# Fitting an antibody to an arginine-rich face of a DUF951 protein

The surface this antibody covers is built from strands and the loops beside them. A run of arginines lies next to a patch of tyrosine, leucine and valine, with cysteine-bearing loops along the edge. The target is a DUF951 domain-containing protein from a Chloroflexota bacterium, and the binder is an antibody Fv.

Target sequence: MPHESRKDRRRDLPKDRPKDREVVPFEVGDTVVLRKPHPCGSSEWKVYRIGADIGLLCSGCRRRVMLERPIVQRRMKSRTPVKS

Starting design: VH: EVQLQESGPSLVKPSQTLSLTCSVTGDSISEQLWSWIRKFPGNKLEYMGYILTENVTGYHPSLKSRISITRDTSKNQYYLQLNSVTTEDTATYYCARDEEEYWGQGTSVTVSS VL: DIVLTQSPATLSVTPGDSVSLSCRASQSVLKRLHWYQQKSHESPRLLIKYASTRESGIPSRFSGSGSGTDFTLSINSVETEDFGMYFCQQDFKYPPTFGGGTKLEIK

Folding the sequences together gives this model.
Amino acid sequence: MPHESRKDRRRDLPKDRPKDREVVPFEVGDTVVLRKPHPCGSSEWKVYRIGADIGLLCSGCRRRVMLERPIVQRRMKSRTPVKS
Amino acid sequence: EVQLQESGPSLVKPSQTLSLTCSVTGDSISEQLWSWIRKFPGNKLEYMGYILTENVTGYHPSLKSRISITRDTSKNQYYLQLNSVTTEDTATYYCARDEEEYWGQGTSVTVSS
Amino acid sequence: DIVLTQSPATLSVTPGDSVSLSCRASQSVLKRLHWYQQKSHESPRLLIKYASTRESGIPSRFSGSGSGTDFTLSINSVETEDFGMYFCQQDFKYPPTFGGGTKLEIK
Repeated sequence: MPHESRKDRRRDLPKDRPKDREVVPFEVGDTVVLRKPHPCGSSEWKVYRIGADIGLLCSGCRRRVMLERPIVQRRMKSRTPVKS
Repeated sequence: EVQLQESGPSLVKPSQTLSLTCSVTGDSISEQLWSWIRKFPGNKLEYMGYILTENVTGYHPSLKSRISITRDTSKNQYYLQLNSVTTEDTATYYCARDEEEYWGQGTSVTVSS
Repeated sequence: DIVLTQSPATLSVTPGDSVSLSCRASQSVLKRLHWYQQKSHESPRLLIKYASTRESGIPSRFSGSGSGTDFTLSINSVETEDFGMYFCQQDFKYPPTFGGGTKLEIK
């Protein structure tokens, strides 16, 4: 299991941050593209767990991380809901 | 302790669907990432795909159009379905856990008329 | 896909010899390179993970080294139970891929 990292410092994001107060309705199976790519080169993640933190599985290498919901929402470029 | 066992047909006709079961004991399948891997004649290994939850799966790009991996947590089993098989799908099929530290014994499948 | 090229294809040795098996990746996989042994009629057995970490229960005569694109599995003083196939595998970038294998056989 990958360790959750606390090295990321919180910062004020640019003034064009949309919807930082809006709760994103993540579902297990959603695809999330984050702004910063994983070291394997992929920016695409699958949501595998929802709770106080969001569990993300890297689509590029199968590495798993847990990130706080506000961090995921701030770093997300896009979300594609799971297809049932 | 942790044991994986493949089961299913040993002979499948071309164009049919190959269906295999992995039965797991000594661990709960709901807590881990589970994979299918196959070994072709000539000792070539191919990672086929994984399941972590019902909605979180990943498949080898060359198989994506015809593979499905599912699970039944109440039976502690997970499954491989490979559609439209050809003779090139003849291989020994293995189930494996997580980062492939536990493997099943393998099951030999021949695709032949 | 990341291609892993193993060499040599076959090593013929006498028990007691020391050997090195090579695995080269088509692009860097950092240290996410793992070594497996597969004997006849058995499933693969993990020997070395993350290039150099021996899996629990693996004899100390097995060791791994390398990072990036160039990796080596070393067996110091081969024993009779060591004959069989050896595969490297990367899981740095999806899909995980395996090398073509090196057969270690008795001379």

HC and LC mark the binder's heavy and light chains, each numbered sequentially; residues without a chain label belong to the target. All structures and binding effects here come from a model, with nothing measured in the laboratory. Each trial makes one or more swaps in the reference, the best design up to that point.

## The strand face and its rim

Trial 1. What does HC Asn55Phe/LC Phe92His do to the starting design?

Prediction: The variant is expected to be a stronger binder and becomes the reference. In CDR-H2, HC Phe55 keeps the asparagine's contact with Val82 and also reaches Val28. In CDR-L3, LC His92 stays against Cys40 but gives up Pro39. HC Val56 now meets Lys46, and LC Lys93 meets Cys40. Neither swap can be credited alone.

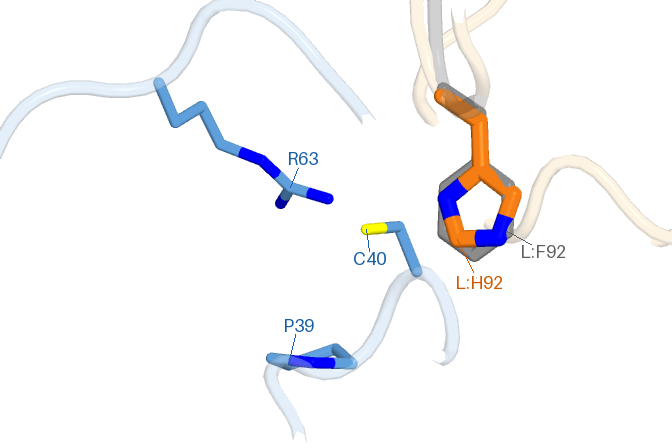
LC Phe92His near Pro39, Cys40 and Arg63, with the old side chain gray, the new one orange and target residues blue. Dashes in these pictures mark polar contacts in a single prediction; the description keeps to bonds found in a majority of the models.

Trial 2. How does HC Leu52Lys, in CDR-H2, fare?

Prediction: It is predicted to be severely damaging. The leucine nestles against Tyr48, Leu57 and Arg64, whereas the lysine variant cannot be placed reliably. A positive charge plausibly suits neither the hydrophobic patch nor the neighboring arginine.

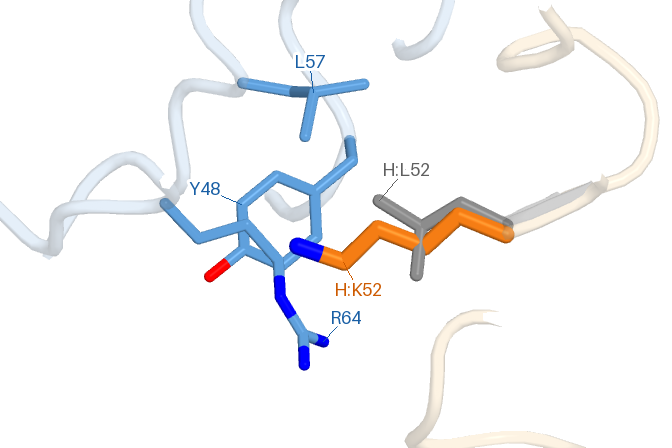
HC Leu52Lys laid onto the reference pose, with Tyr48, Leu57 and Arg64.

Trial 3. What follows from HC Val56Trp/Asp98Glu?

Prediction: This design is predicted to bind far more weakly. In the reference, HC Val56 rests on Lys46 and Tyr48, while HC Asp98 in CDR-H3 makes a salt bridge with Arg64 and a backbone hydrogen bond to Arg62. Both replacements are larger and might crowd the interface, but the variant's pose is too uncertain to tell.

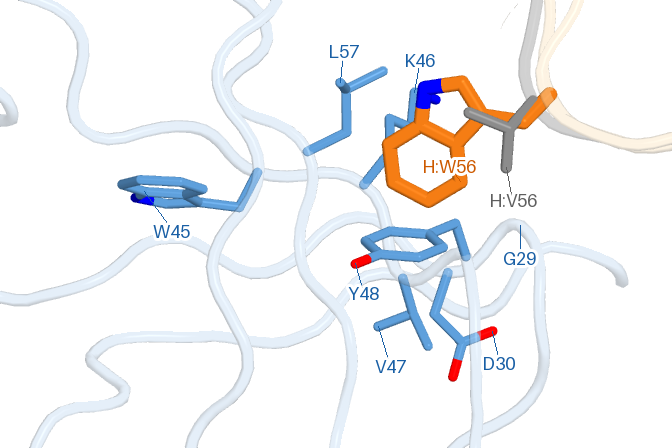
HC Val56Trp laid onto the reference pose, with target residues including Trp45, Lys46, Tyr48 and Leu57.

## Around Arg62 and Arg64

Trial 4. What happens when HC Asp98Asn removes a charge?

Prediction: The swap is predicted to be tolerated, without improving on the reference. The salt bridge with Arg64 becomes a hydrogen bond and the backbone bond to Arg62 survives, though HC Leu33 leaves Arg62. A neutral polar group of similar size appears sufficient.

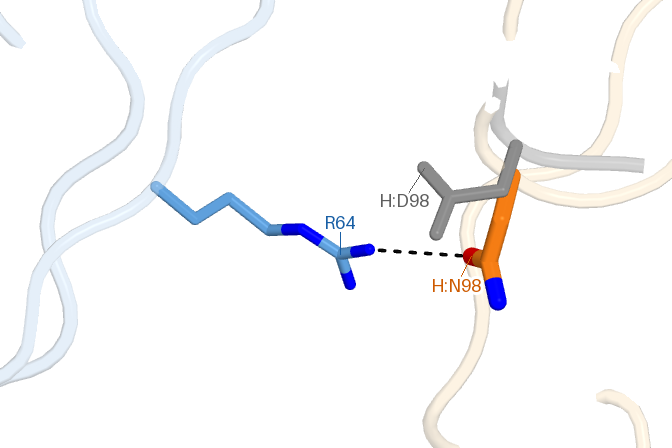
HC Asp98Asn beside Arg64.

Trial 5. How does HC Tyr50Glu/LC Tyr94Val compare?

Prediction: The pair is computed to be strongly unfavorable. HC Glu50 gains a salt bridge with Arg62 but loses the tyrosine's packing on Leu57. LC Val94 keeps the backbone hydrogen bond with Gly60, yet lies against Gly60 and Cys61 instead of Arg62. Losing aromatic cover around that arginine may outweigh the new charge pair, although the swaps are not separated.

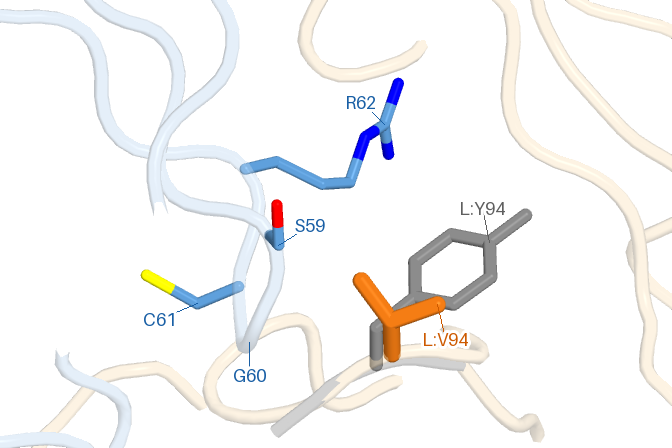
LC Tyr94Val with Ser59, Gly60, Cys61 and Arg62.

Trial 6. What is the effect of reversing a CDR-H1 charge with HC Glu31Lys?

Prediction: It is predicted to be harmless, and the reference stands. Either side chain only grazes Arg64, probably too loosely for charge to matter much.

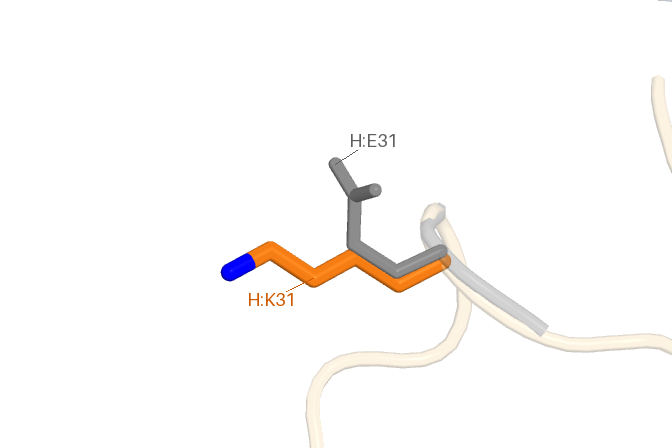
HC Glu31Lys, with no target residue near enough to draw.

Trial 7. What does HC Val56Met do?

Prediction: The variant is expected to be a weaker binder. Methionine adds Val47 to the valine's contacts with Lys46 and Tyr48, and HC Gln32 gains a hydrogen bond to Arg64. These gains do not explain the decline; perhaps a long, flexible side chain costs more to hold in place.

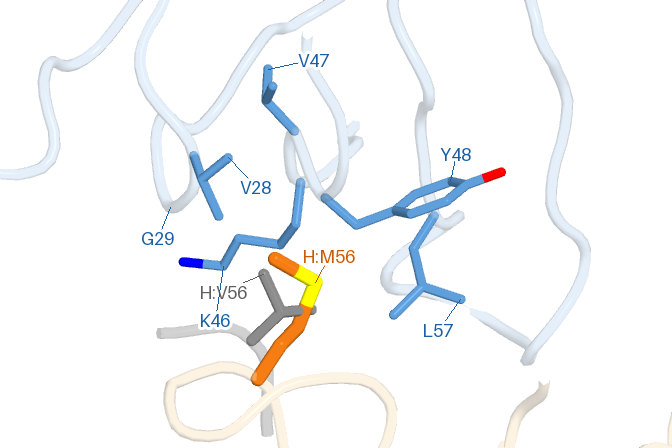
HC Val56Met with target residues including Lys46, Val47 and Tyr48.

Trial 8. How does HC Ser35Gly, in CDR-H1, fare?

Prediction: Computed binding is essentially unchanged, so the swap is not kept. The serine merely brushes Arg62 and glycine has no lasting contact, suggesting that little is lost.

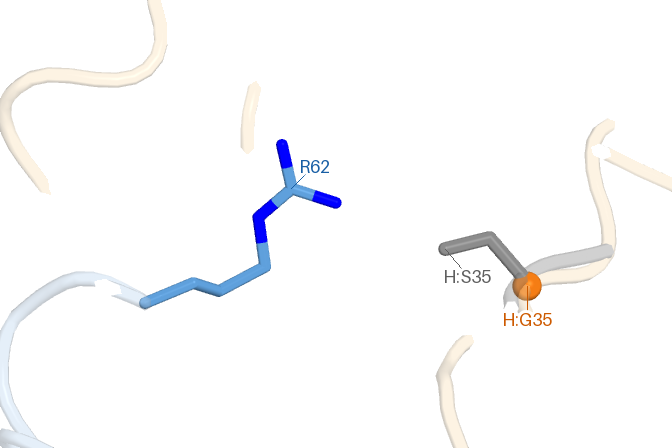
HC Ser35Gly near Arg62.

## The light-chain loops and the periphery

Trial 9. What comes of LC Tyr50Ser, in CDR-L2?

Prediction: This swap is predicted to be helpful and joins the reference. Neither residue touches the target consistently, so the contacts offer no explanation. An indirect effect on neighboring loops is possible.

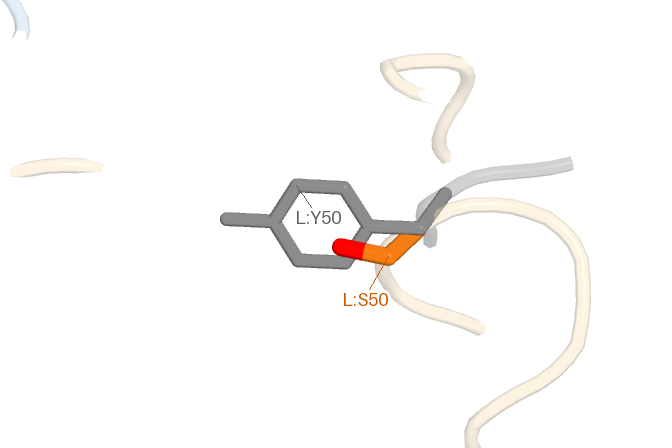
LC Tyr50Ser, with no target residue near enough to draw.

Trial 10. What happens when LC Tyr94Phe removes a hydroxyl?

Prediction: The design is predicted to bind more tightly and becomes the reference. Like tyrosine, phenylalanine lies against Arg62 while its backbone hydrogen-bonds with that of Gly60. The unchanged contacts leave the gain unexplained, though the ring may sit more comfortably without a polar tip.

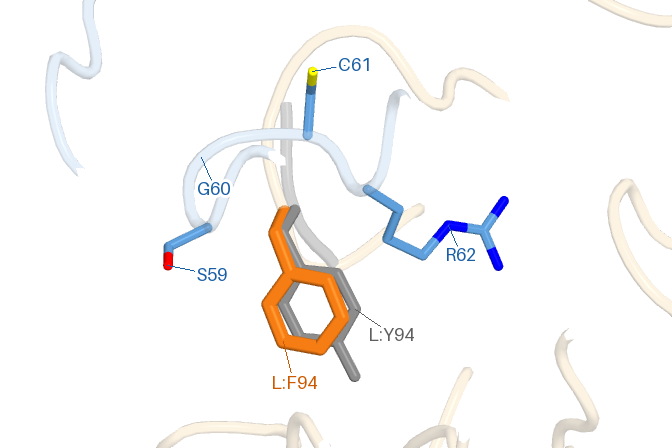
LC Tyr94Phe with Ser59, Gly60, Cys61 and Arg62.

Trial 11. What does LC Asp91Gln do in CDR-L3?

Prediction: It is computed to be neutral and is not adopted. Aspartate forms salt bridges with Arg62 and Arg63, plus a backbone hydrogen bond to Arg63. Glutamine only hydrogen-bonds to Arg62, so this charge appears dispensable.

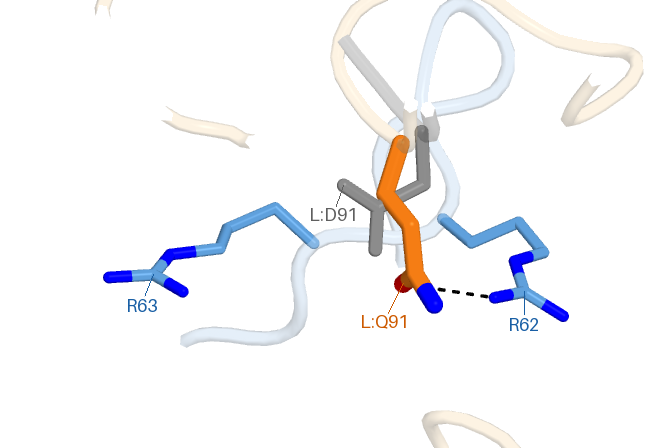
LC Asp91Gln with Arg62 and Arg63.

Trial 12. How does HC Phe55His compare?

Prediction: Histidine is predicted to be tolerated, but phenylalanine stays. In this reference the phenylalanine leans on Val82 alone, and histidine does likewise. Either flat ring seems adequate.

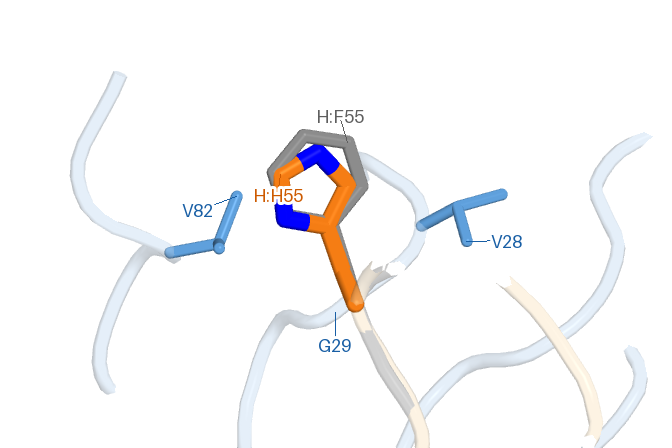
HC Phe55His with Val28, Gly29 and Val82.

## The arginine run and the adjoining patch

Trial 13. What is the effect of HC Asp98Phe?

Prediction: The swap is predicted to be harmful. The salt bridge with Arg64 disappears and the ring only skims Arg62, while LC Asp91 loses its bonds to Arg63. Since asparagine is tolerated, added bulk or lost polarity is a likelier cause than lost charge.

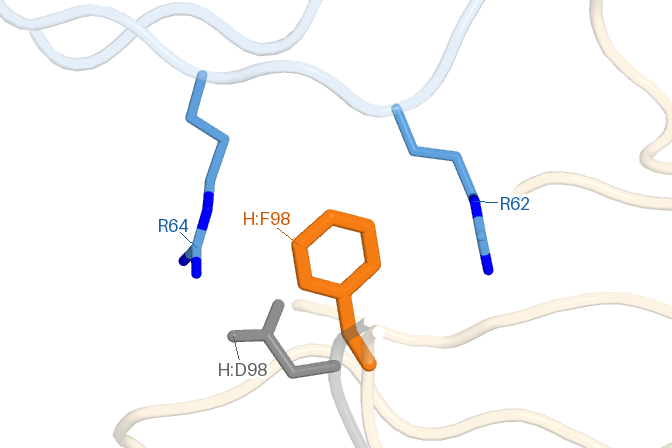
HC Asp98Phe with Arg62 and Arg64.

Trial 14. What happens when LC Pro96Asp adds an acid to CDR-L3?

Prediction: The variant is expected to bind about as well as the reference, which is retained. Proline hardly reaches Arg62, whereas aspartate forms a salt bridge with it. HC Asp98 also pairs with Arg62 and HC Val56 meets Leu57, but LC Asp91 loses its bridge to Arg62. The acids may simply be trading places.

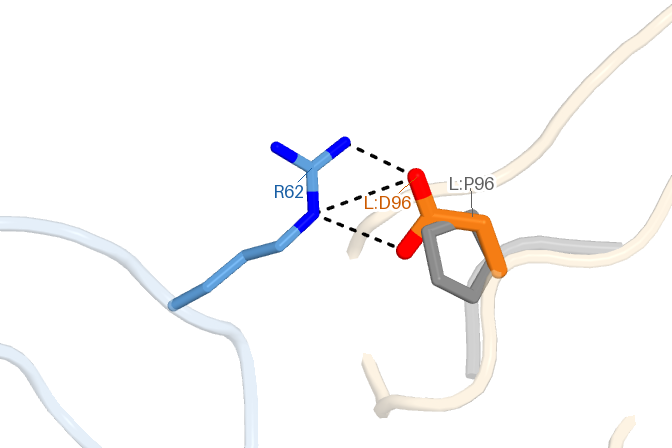
LC Pro96Asp beside Arg62.

Trial 15. How does HC Glu100His, in CDR-H3, fare?

Prediction: It is computed to be unfavorable. Glutamate's salt bridge with Arg62 gives way to a glancing contact, and HC Asp98 switches from Arg64 to Arg62. HC Thr53 leaves Tyr48, and LC Asp91 loses its backbone bond to Arg63. New packing on Leu57 and Gly60 apparently fails to compensate.

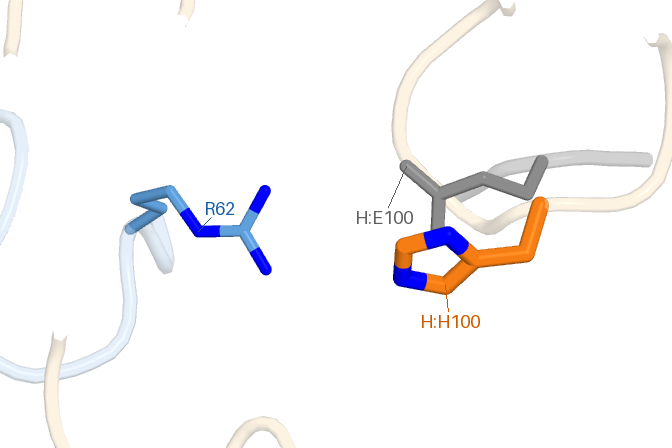
HC Glu100His beside Arg62.

Trial 16. What follows from HC Leu52Trp/LC Lys93Leu?

Prediction: This design is expected to be a much weaker binder. HC Trp52 keeps Tyr48 and Arg64 but loses Leu57, and HC Thr53 leaves Tyr48, although HC Asp98 gains a backbone bond to Arg62. LC Leu93 touches Cys40 as lysine does. The bulky tryptophan is the likelier cause, but it is not tested alone.

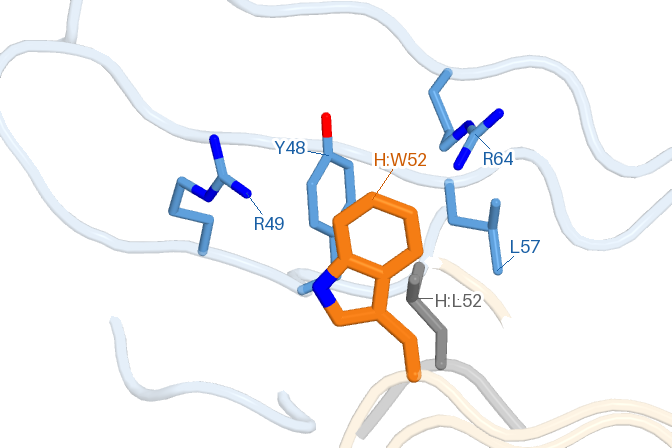
HC Leu52Trp with Tyr48, Arg49, Leu57 and Arg64.

## The whole interface

The best design is the reference from trial 10, carrying HC Asn55Phe and LC Tyr50Ser/Phe92His/Tyr94Phe. It is predicted to bind far more tightly than the start, with a confidently modelled interface.

Final design: VH: EVQLQESGPSLVKPSQTLSLTCSVTGDSISEQLWSWIRKFPGNKLEYMGYILTEFVTGYHPSLKSRISITRDTSKNQYYLQLNSVTTEDTATYYCARDEEEYWGQGTSVTVSS VL: DIVLTQSPATLSVTPGDSVSLSCRASQSVLKRLHWYQQKSHESPRLLIKSASTRESGIPSRFSGSGSGTDFTLSINSVETEDFGMYFCQQDHKFPPTFGGGTKLEIK

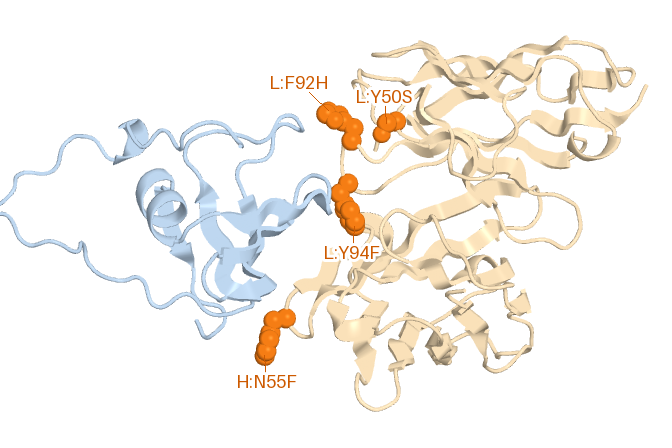
The final complex, with the target pale blue, the binder pale orange and side chains that differ from the start as orange spheres.

At Arg62, the predictions favor a surround of aromatic rings and acid: HC Tyr47, HC Tyr50, LC Phe94 and HC Glu100. HC position 98, facing Arg64, suits a small polar side chain, and LC position 91 accepts aspartate or glutamine. On the patch around Tyr48 and Leu57, the favored residues are modest hydrophobic ones, HC Leu52 and HC Val56. At the edges, either phenylalanine or histidine serves at HC position 55, and serine is preferred to tyrosine at LC position 50.

The predictions argue against lysine at HC position 52, methionine at 56, phenylalanine at 98 and histidine at 100. Tryptophan at HC position 52 or 56 is also suspect, though only from paired swaps. Despite this surface's positive charge, neither design that adds a binder acid is predicted to bind more tightly.